# Fitting a minibinder to a Sulfuricurvum nucleotidyltransferase family protein

Exposed aromatic rings beside charged side chains pose a double problem: a binder has to cover the rings while leaving each nearby charge a partner or access to water. This site, on a nucleotidyltransferase family protein from unclassified Sulfuricurvum, places a phenylalanine and two tyrosines among several carboxylates and a loop arginine.

Target sequence, possibly a single domain: MTKSLILNFLQQNKEMIKTKYQVKQIGLFGSYVKGLETDESDIDILVDMPSSFDNYYDLKEFLESSLQKRVDLGLIGTVREHLKEKILSEVEYVR

Starting minibinder, 91 residues: SYKIVKKEAKKLLKAIEKILKKAEDLGLDEDNEEFEEAKVKIKMLKDIKKKIIKALKAGKGGEKMLKRLSKGSGKFLENLISIVEDAKAKQ

The predicted pose of the binder on its target:
């Protein structure tokens, strides 16, 4: 599993993800975007979406089943202030 | 079994109610950019609370939803607990 494979997957599914889960933006950050991942690394994904448990959990399960890896799905508004600038500077959103 | 799922869901509901009250007592749900992280988690936990109550009222018909809520809620609960503890330490 590589950065390019994850970003291609997100891009191919972007319109479905936006419509079905009310996602405004979705991107990759963390170890995978930086090429520092190990076999134990979770895929760190950042989303802008409403605080809906059903949509959040359904999206997380969709990503994990599709990518066959654990996904740490983060809501943009839940990023701690002192980490926010760093994460937003490294995140790669799909177009 | 349903009995175990129901018992764990009730414990989760009590924990959520307790932390939501503490957050409200600290004013973390106010419309203020400083509290944006907390507000998002509070909104999510309020949604989870409503769904637990609805699923409990459904009896055995709500078991599948209670399992989802129990599996998916921990991150938001732990995060808000941490925010509340940090806010208390600054007072």
């Amino acid at each position: 599993m590589t950065k390019s494979l994850i970003l291609n997957f997100l891009q191919q599914n972007k319109e479905m993800i936006k419509t079905k889960y009310q996602v405004k933006q979705i991107g990759l950050f963390g170890s995978y975007v930086k090429g520092l991942e190990t076999d134990e690394s979770d895929i760190d994904i950042l989303v802008d979406m409403p605080s809906s448990f059903d949509n959040y959990y359904d999206l997380k399960e969709f990503l994990e089943s599709s990518l066959q890896k654990r996904v740490d799905l983060g809501l943009i508004g839940t990023v701690r202030e002192h980490l926010k600038e760093k994460i937003l500077s490294e995140v790669e959103y799909v177009r | 079994s349903y009995k175990i799922v129901k018992k764990e869901a009730k414990k989760l509901l009590k924990a959520i109610e307790k932390i939501l009250k503490k957050a409200e007592d600290l004013g973390l749900d106010e419309d203020n950019e400083e509290f944006e992280e907390a507000k998002v988690k509070i909104k999510m936990l309020k949604d989870i609370k409503k769904k637990i109550i609805k699923a409990l009222k459904a009896g055995k018909g709500g078991e599948k939803m209670l399992k989802r809520l129990s599996k998916g809620s921990g991150k938001f609960l732990e995060n808000l607990i941490s925010i509340v503890e940090d806010a208390k330490a600054k007072q």

All structures and binding outcomes here are computed, and none has been measured. The binder meets the site with helices 2 and 3, and each variant is built on the best design so far. Target residues are always labelled as such; all others belong to the binder.

## R68E+F76D

On helix 3, Arg68 forms salt bridges with target Asp54, Asp58 and Glu61 and rests on target Tyr57, while Phe76 meets target Tyr56. In the prediction, R68E+F76D behaves as a severely compromised binder. No reliable pose emerges, plausibly because both new carboxylates face an already acidic surface.

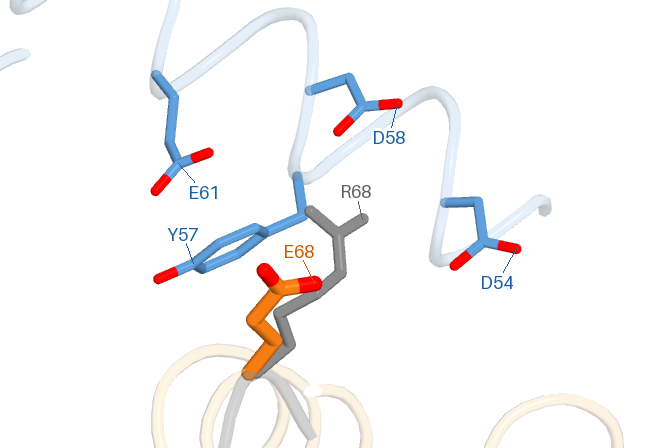
R68E laid onto the earlier pose near target Asp54, Tyr57, Asp58 and Glu61, with the old side chain gray, the new one orange and target residues blue. Here and below, any dashes link polar atoms that lie close in one sampled model; only those that persist from model to model count as bonds in the text.

## L69I+K71R

Leu69 lies against target Phe53, and Lys71 against target Tyr57. In the presence of L69I+K71R, predicted binding appears diminished. Ile69 keeps its partner, but Arg71 trades the ring for a salt bridge with target Glu64, and Glu37 loses target Arg80 and nears target Glu81. Those losses may outweigh the new contacts.

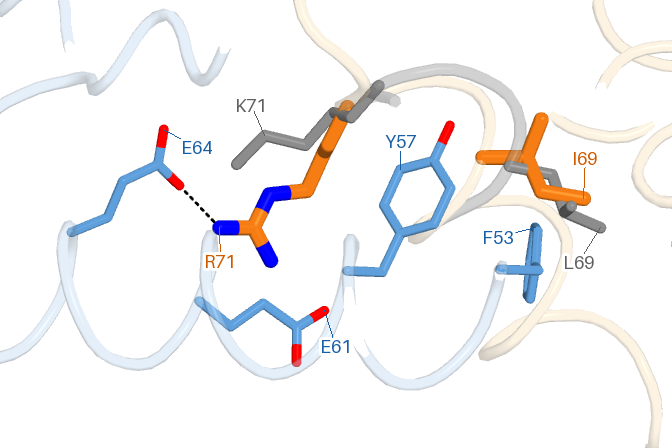
L69I+K71R near target Phe53, Tyr57 and Glu64, with the old binder laid onto the new pose.

## L69H+F76W

Leu69 and Phe76 cover target Phe53 and Tyr56, respectively. Introduced into this binder, L69H+F76W is a large predicted setback for binding. The binder cannot be placed with confidence; added polarity at 69 or added bulk at 76 could be responsible.

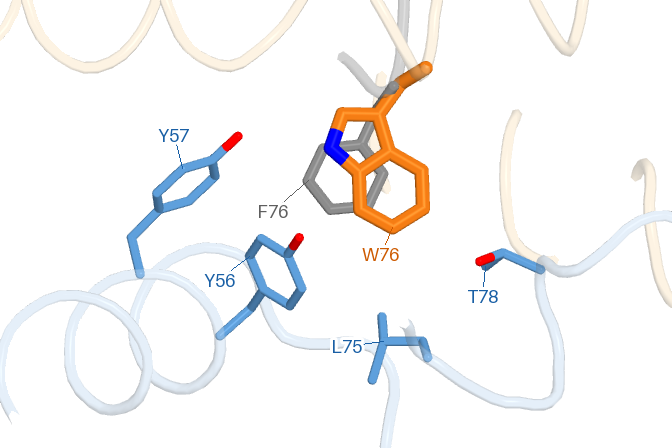
F76W beside target Tyr56, Tyr57, Leu75 and Thr78.

## L69F+D86Q

Leu69 touches target Phe53, and Asp86 pairs with target Arg80. The L69F+D86Q variant is predicted to bind far worse. Its pose is uncertain, but glutamine cannot sustain a salt bridge, and the larger ring may crowd the interface.

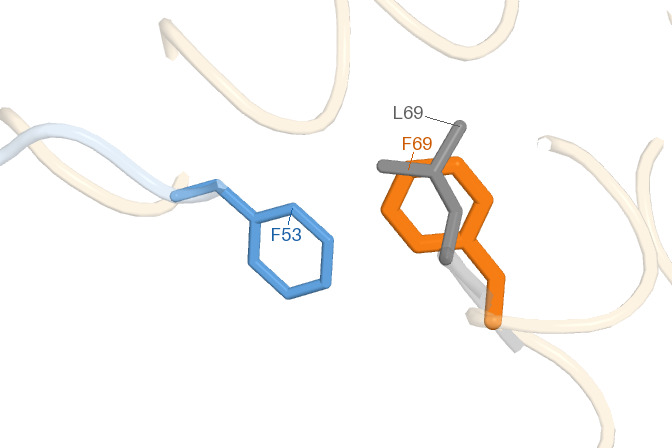
L69F laid onto the earlier pose beside target Phe53.

## E37K+L69F+F76L+D86R

Glu37 and Asp86 both pair with target Arg80, while Leu69 and Phe76 contact the target's aromatic patch. For the binder carrying these substitutions, the modelled association is strongly disfavored relative to the starting design. No dependable complex results, perhaps because both charge reversals repel that arginine.

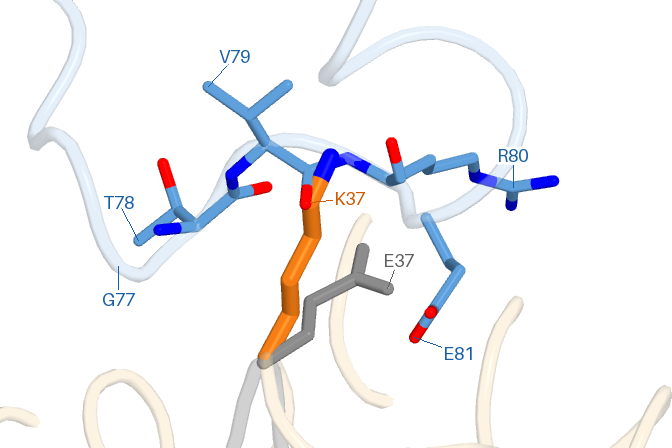
E37K laid onto the earlier pose near target Thr78, Arg80 and Glu81.

## L69M+G72I

Leu69 sits on target Phe53, while Gly72 only grazes target Phe53 and Tyr57. Variant L69M+G72I is expected to behave much like the starting design, which is retained. Both new side chains reach target Phe53, but Glu37 loses its bridge to target Arg80, so gains and losses may cancel.

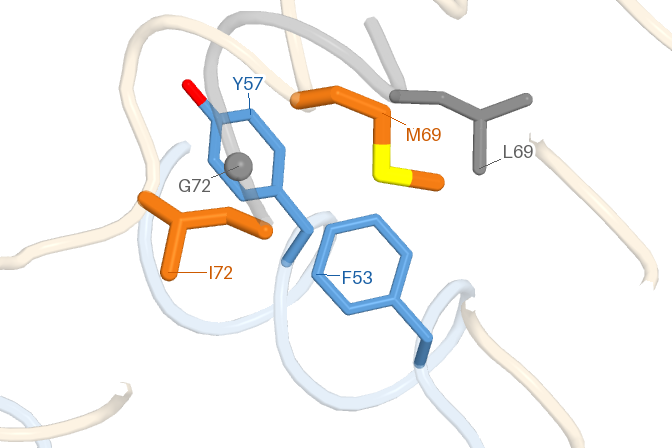
L69M+G72I beside target Phe53 and Tyr57.

## E36S+K41Y+D47W+M65D

Lys41 leans on target Thr78, and Asp47 hydrogen-bonds to the backbone of target Phe53. Glu36 and Met65 skim target Gly77 and Asp54. With these substitutions present, computed binding appears weaker.

Ser36 hydrogen-bonds to target Glu81 and Tyr41 to the backbone of target Thr78, while Trp47 covers target Phe53 and Asp54. However, the backbone bond from position 47 disappears, Arg68 loses target Glu61, and Asp65 finds no steady partner. The new contacts apparently do not repay these costs.

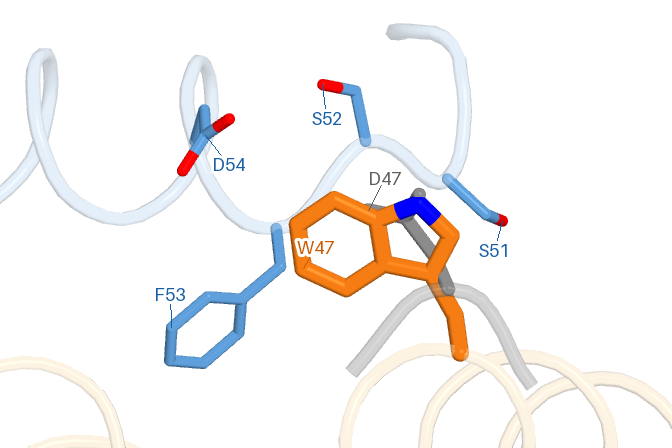
D47W beside target Ser51, Ser52, Phe53 and Asp54.

## V40H+M44Q+D47H+R68K

Val40 rests on target Gly77 and Thr78, and Met44 nestles among target Ser51, Ser52, Phe53 and Tyr56. Asp47 holds the target backbone, and Arg68 the target's acidic cluster. Introduced together, these substitutions are a major setback for modelled binding. The pose is unresolved, possibly because polar groups replace nonpolar packing at 40 and 44.

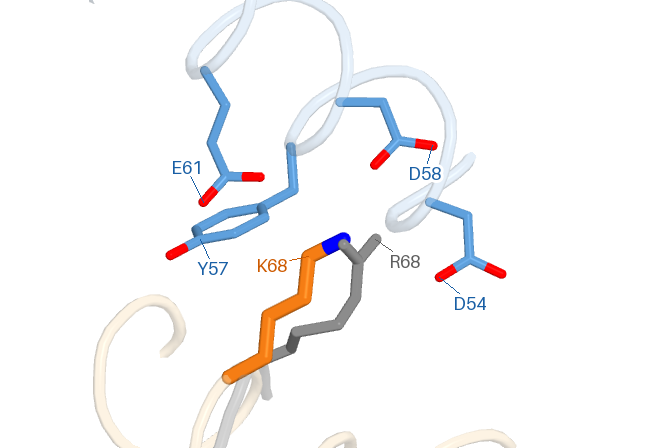
R68K laid onto the earlier pose near target Asp54, Tyr57, Asp58 and Glu61.

## V40I+K51R+K71E

Val40 contacts target Gly77 and Thr78, Lys51 target Asp54, and Lys71 target Tyr57. This variant is expected to bind much worse. No trustworthy pose is available. Glu71 may be repelled by the target's acids, though even isoleucine's extra carbon could matter in a tight space.

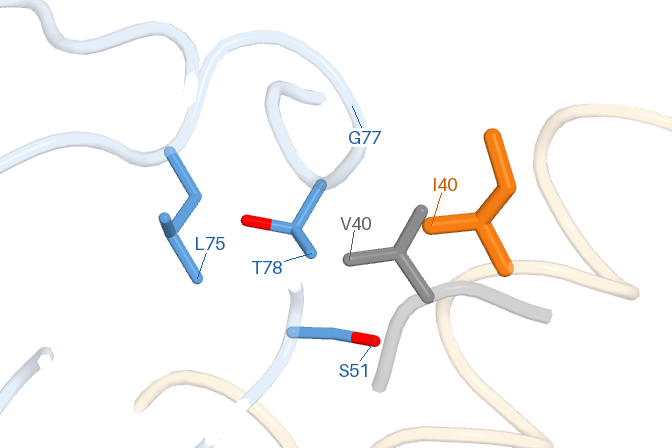
V40I among target Ser51, Leu75, Gly77 and Thr78.

## E37D+D47S+I48A+R68F

Glu37 bridges to target Arg80 and Arg68 to the target's acidic cluster, while Asp47 and Ile48 engage target Phe53. For this variant, predicted association is heavily disfavored relative to the best design so far. It finds no clear placement. Shorter side chains probably lose reach, and phenylalanine cannot replace arginine's charge.

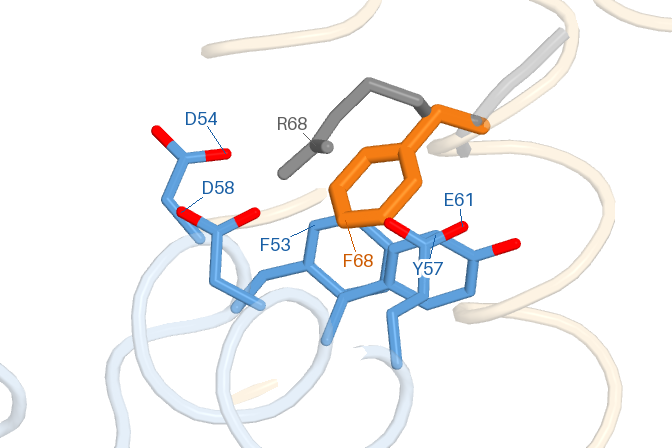
R68F laid onto the earlier pose near target Asp54, Tyr57, Asp58 and Glu61.

## E36K+I48V+K51D+K75A

Glu36 brushes target Gly77, while Ile48 and Lys51 meet target Phe53 and Asp54. Lys75 pairs with target Asp72 and hydrogen-bonds to the backbone of target Leu73. The variant is modelled as a greatly weakened binder. Its position is uncertain, but alanine cannot make lysine's polar contacts, and Asp51 may repel target Asp54.

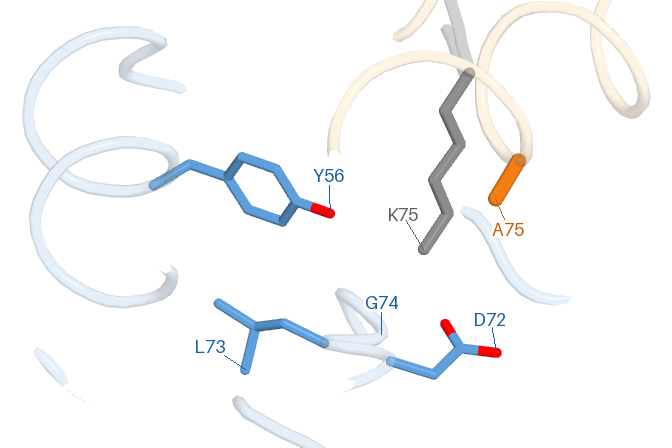
K75A near target Tyr56, Asp72 and Leu73.

## E36T+V40T+K43Q+K51N

Val40 lies on target Gly77 and Thr78, and Lys51 on target Asp54. Glu36 and Lys43 scarcely reach target Gly77 and Ser51. In the presence of these substitutions, predicted binding appears sharply diminished. No convincing pose shows why, although threonine at 40 could bury a hydroxyl where valine has a methyl.

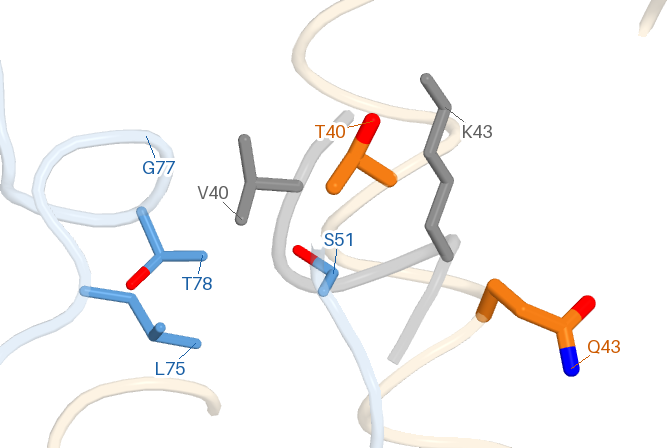
V40T+K43Q near target Ser51, Gly77 and Thr78.

## E37L+I48V+L69K+S82K

Ile48 and Leu69 both touch target Phe53. Glu37 pairs with target Arg80, which Ser82 just grazes. Introduced into this binder, the set is a severe predicted setback. The complex is poorly defined, perhaps because one lysine intrudes on nonpolar packing and the other approaches a positive charge.

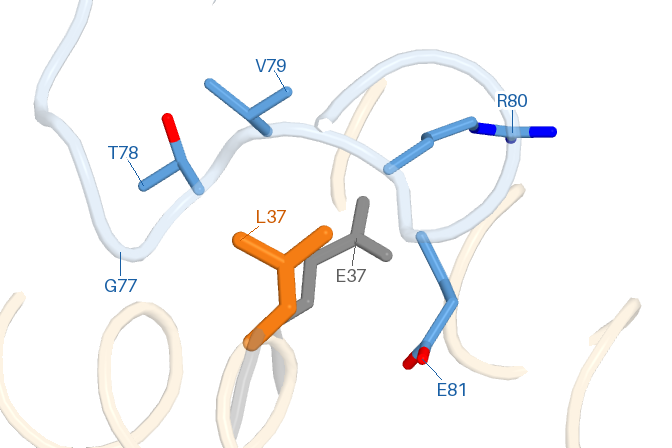
E37L laid onto the earlier pose near target Thr78, Arg80 and Glu81.

## E37P+F76H

Glu37, early in helix 2, lies against target Thr78 and bridges to target Arg80; Phe76 contacts target Tyr56. The E37P+F76H variant is predicted to bind far better and becomes the best design so far.

Pro37 fits against target Thr78 and Arg80, while Glu34 takes over the salt bridge. His76 stays on target Tyr56, Val40 reaches target Leu75, and Lys71 replaces Arg68 as the partner of target Glu61. Proline is often tolerated near a helix's start and may steady this one against the target, but neither substitution is tested alone.

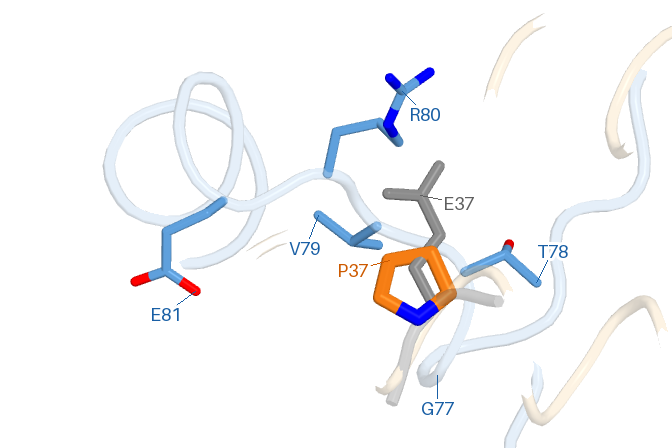
E37P beside target Thr78, Arg80 and Glu81.

## R68H+S73D+K75R+I83V

Arg68 now pairs with target Asp54 and Asp58, and Lys75 with target Asp72. Ser73 skims target Phe53, and Ile83 rests on target Arg80. For the binder carrying these substitutions, computed association is strongly disfavored relative to the best design so far. No credible pose remains. A mostly neutral histidine and an extra carboxylate probably suit this acidic region poorly.

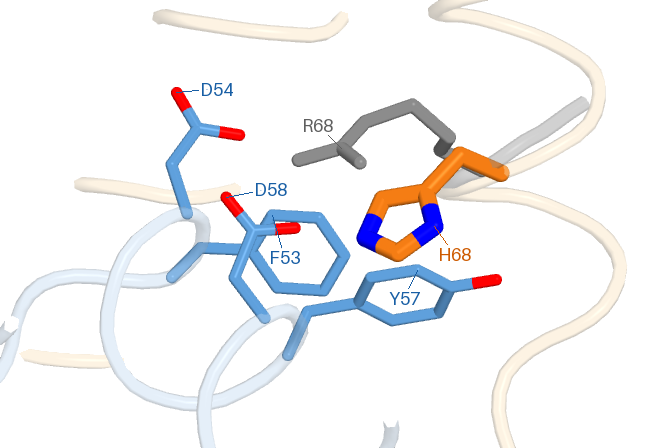
R68H laid onto the earlier pose near target Phe53, Asp54, Tyr57 and Asp58.

## K22E+S70L+S82D

Lys22 in helix 1 and Ser70 in helix 3 have no lasting target contact, and Ser82 only brushes target Arg80. In the prediction, K22E+S70L+S82D behaves as an improved binder and is carried forward. The contacts are essentially unchanged and do not explain the gain. A steadier helix with Leu70, or longer-range attraction between Asp82 and target Arg80, is possible.

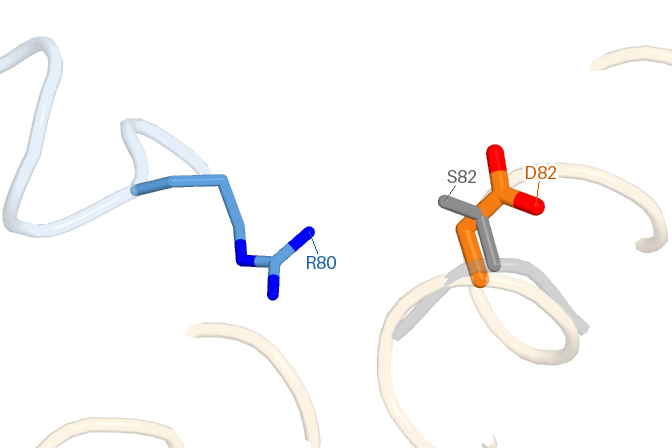
S82D near target Arg80.

## L20I+K41L+E63K+M65Y

Lys41 touches target Thr78 and Met65 grazes target Asp54, while Leu20 and Glu63 lack steady target partners. In the presence of these substitutions, modelled binding appears enhanced, and all are kept.

Leu41 preserves the packing without a charge, Tyr65 lies against target Asp54 and hydrogen-bonds to it, and Arg68 gains contact with target Phe53. Ile20 and Lys63 remain unengaged. The tyrosine's bond and easier burial of leucine are plausible contributors, though their effects cannot be separated.

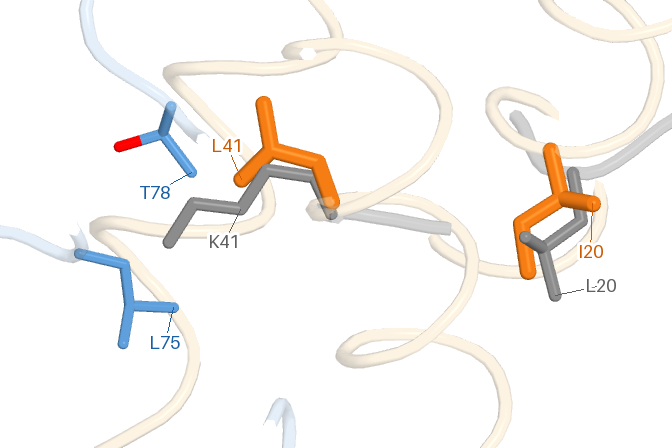
L20I+K41L shown with target Leu75 and Thr78.

## E34A+P37H+I83Y

Glu34 forms a salt bridge with target Arg80, Ile83 lies alongside that arginine, and Pro37 meets target Thr78. Introduced into this binder, E34A+P37H+I83Y is a large setback for predicted binding.

His37 hydrogen-bonds to the backbone of target Val79, and Asp82 picks up target Arg80. Yet Ala34 loses its bridge, Tyr83 hardly reaches the arginine, and Glu33 leaves target Glu81. The earlier arrangement seems to fit this loop better.

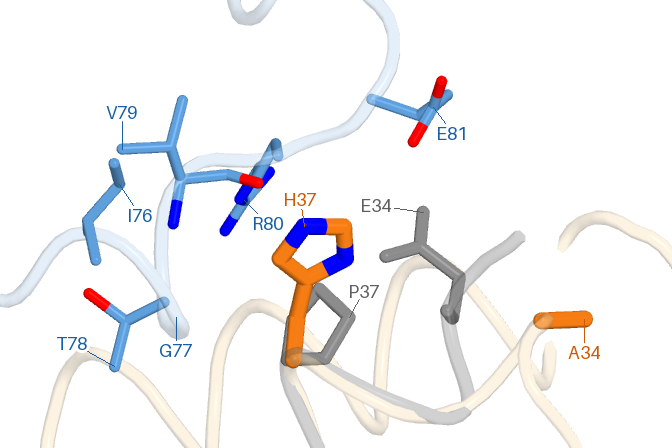
E34A+P37H near target Thr78, Val79, Arg80 and Glu81.

## E36I+L41R+D47S+D86E

Glu36 skims target Gly77, Leu41 contacts target Thr78, Asp47 bonds to the backbone of target Phe53, and Asp86 pairs with target Arg80. This variant is expected to bind far worse.

Ile36 remains peripheral, Arg41 hydrogen-bonds to target Thr78, and Glu86 keeps its bridge. Ser47, however, loses hold of the target, as do the Glu34 salt bridge and a backbone hydrogen bond between Val40 and target Ser51. Together these losses suggest a loosened helix 2.

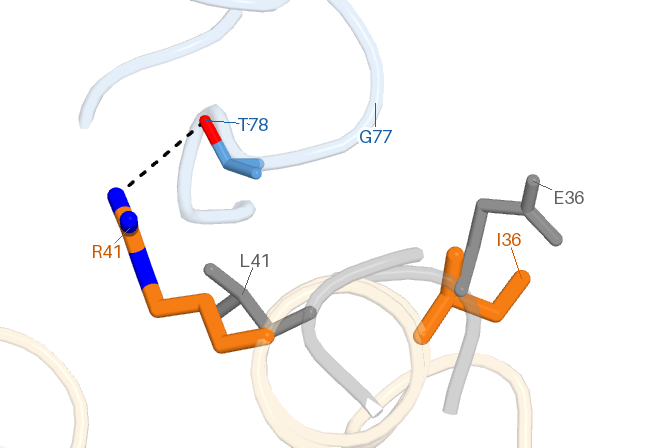
E36I+L41R beside target Gly77 and Thr78.

## The resulting design

The best design overall combines E37P+F76H, K22E+S70L+S82D and L20I+K41L+E63K+M65Y. It has a confidently modelled interface and is predicted to bind far better than the start.

Final sequence: SYKIVKKEAKKLLKAIEKIIKEAEDLGLDEDNEEFEPAKVLIKMLKDIKKKIIKALKAGKGGKKYLKRLLKGSGKHLENLIDIVEDAKAKQ

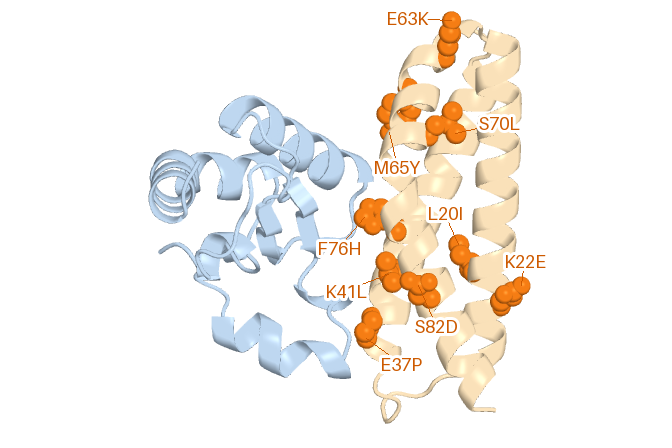
The whole final complex, with the target pale blue, the binder pale orange and side chains that differ from the start as orange spheres.

## What this target wants from a binder

The predictions favor a nonpolar centre: Met44, Ile48 and Leu69 around target Phe53, and Pro37, Val40 and Leu41 against target Thr78. Histidine at 76 is compatible with target Tyr56, and methionine appears tolerated at 69.

Around that centre, they favor matched polar partners. Lys51, Arg68, Lys71 and Lys75 answer target Asp54, Asp58, Glu61 and Asp72. Tyr65 hydrogen-bonds to target Asp54, and Asp47 to the backbone of target Phe53. At the other end, target Arg80 is met by acidic Glu34 and Asp86, with aliphatic Ile83 alongside.

The predictions disfavor variants that put acids at 51, 68, 71 or 76, bring positive charges toward target Arg80, make 40, 44 or 69 polar, or replace Asp47 or Arg68. Because every variant combines substitutions, these preferences are inferences. Overall, the models favor keeping the central packing and charge pairs intact over adding contacts at their expense.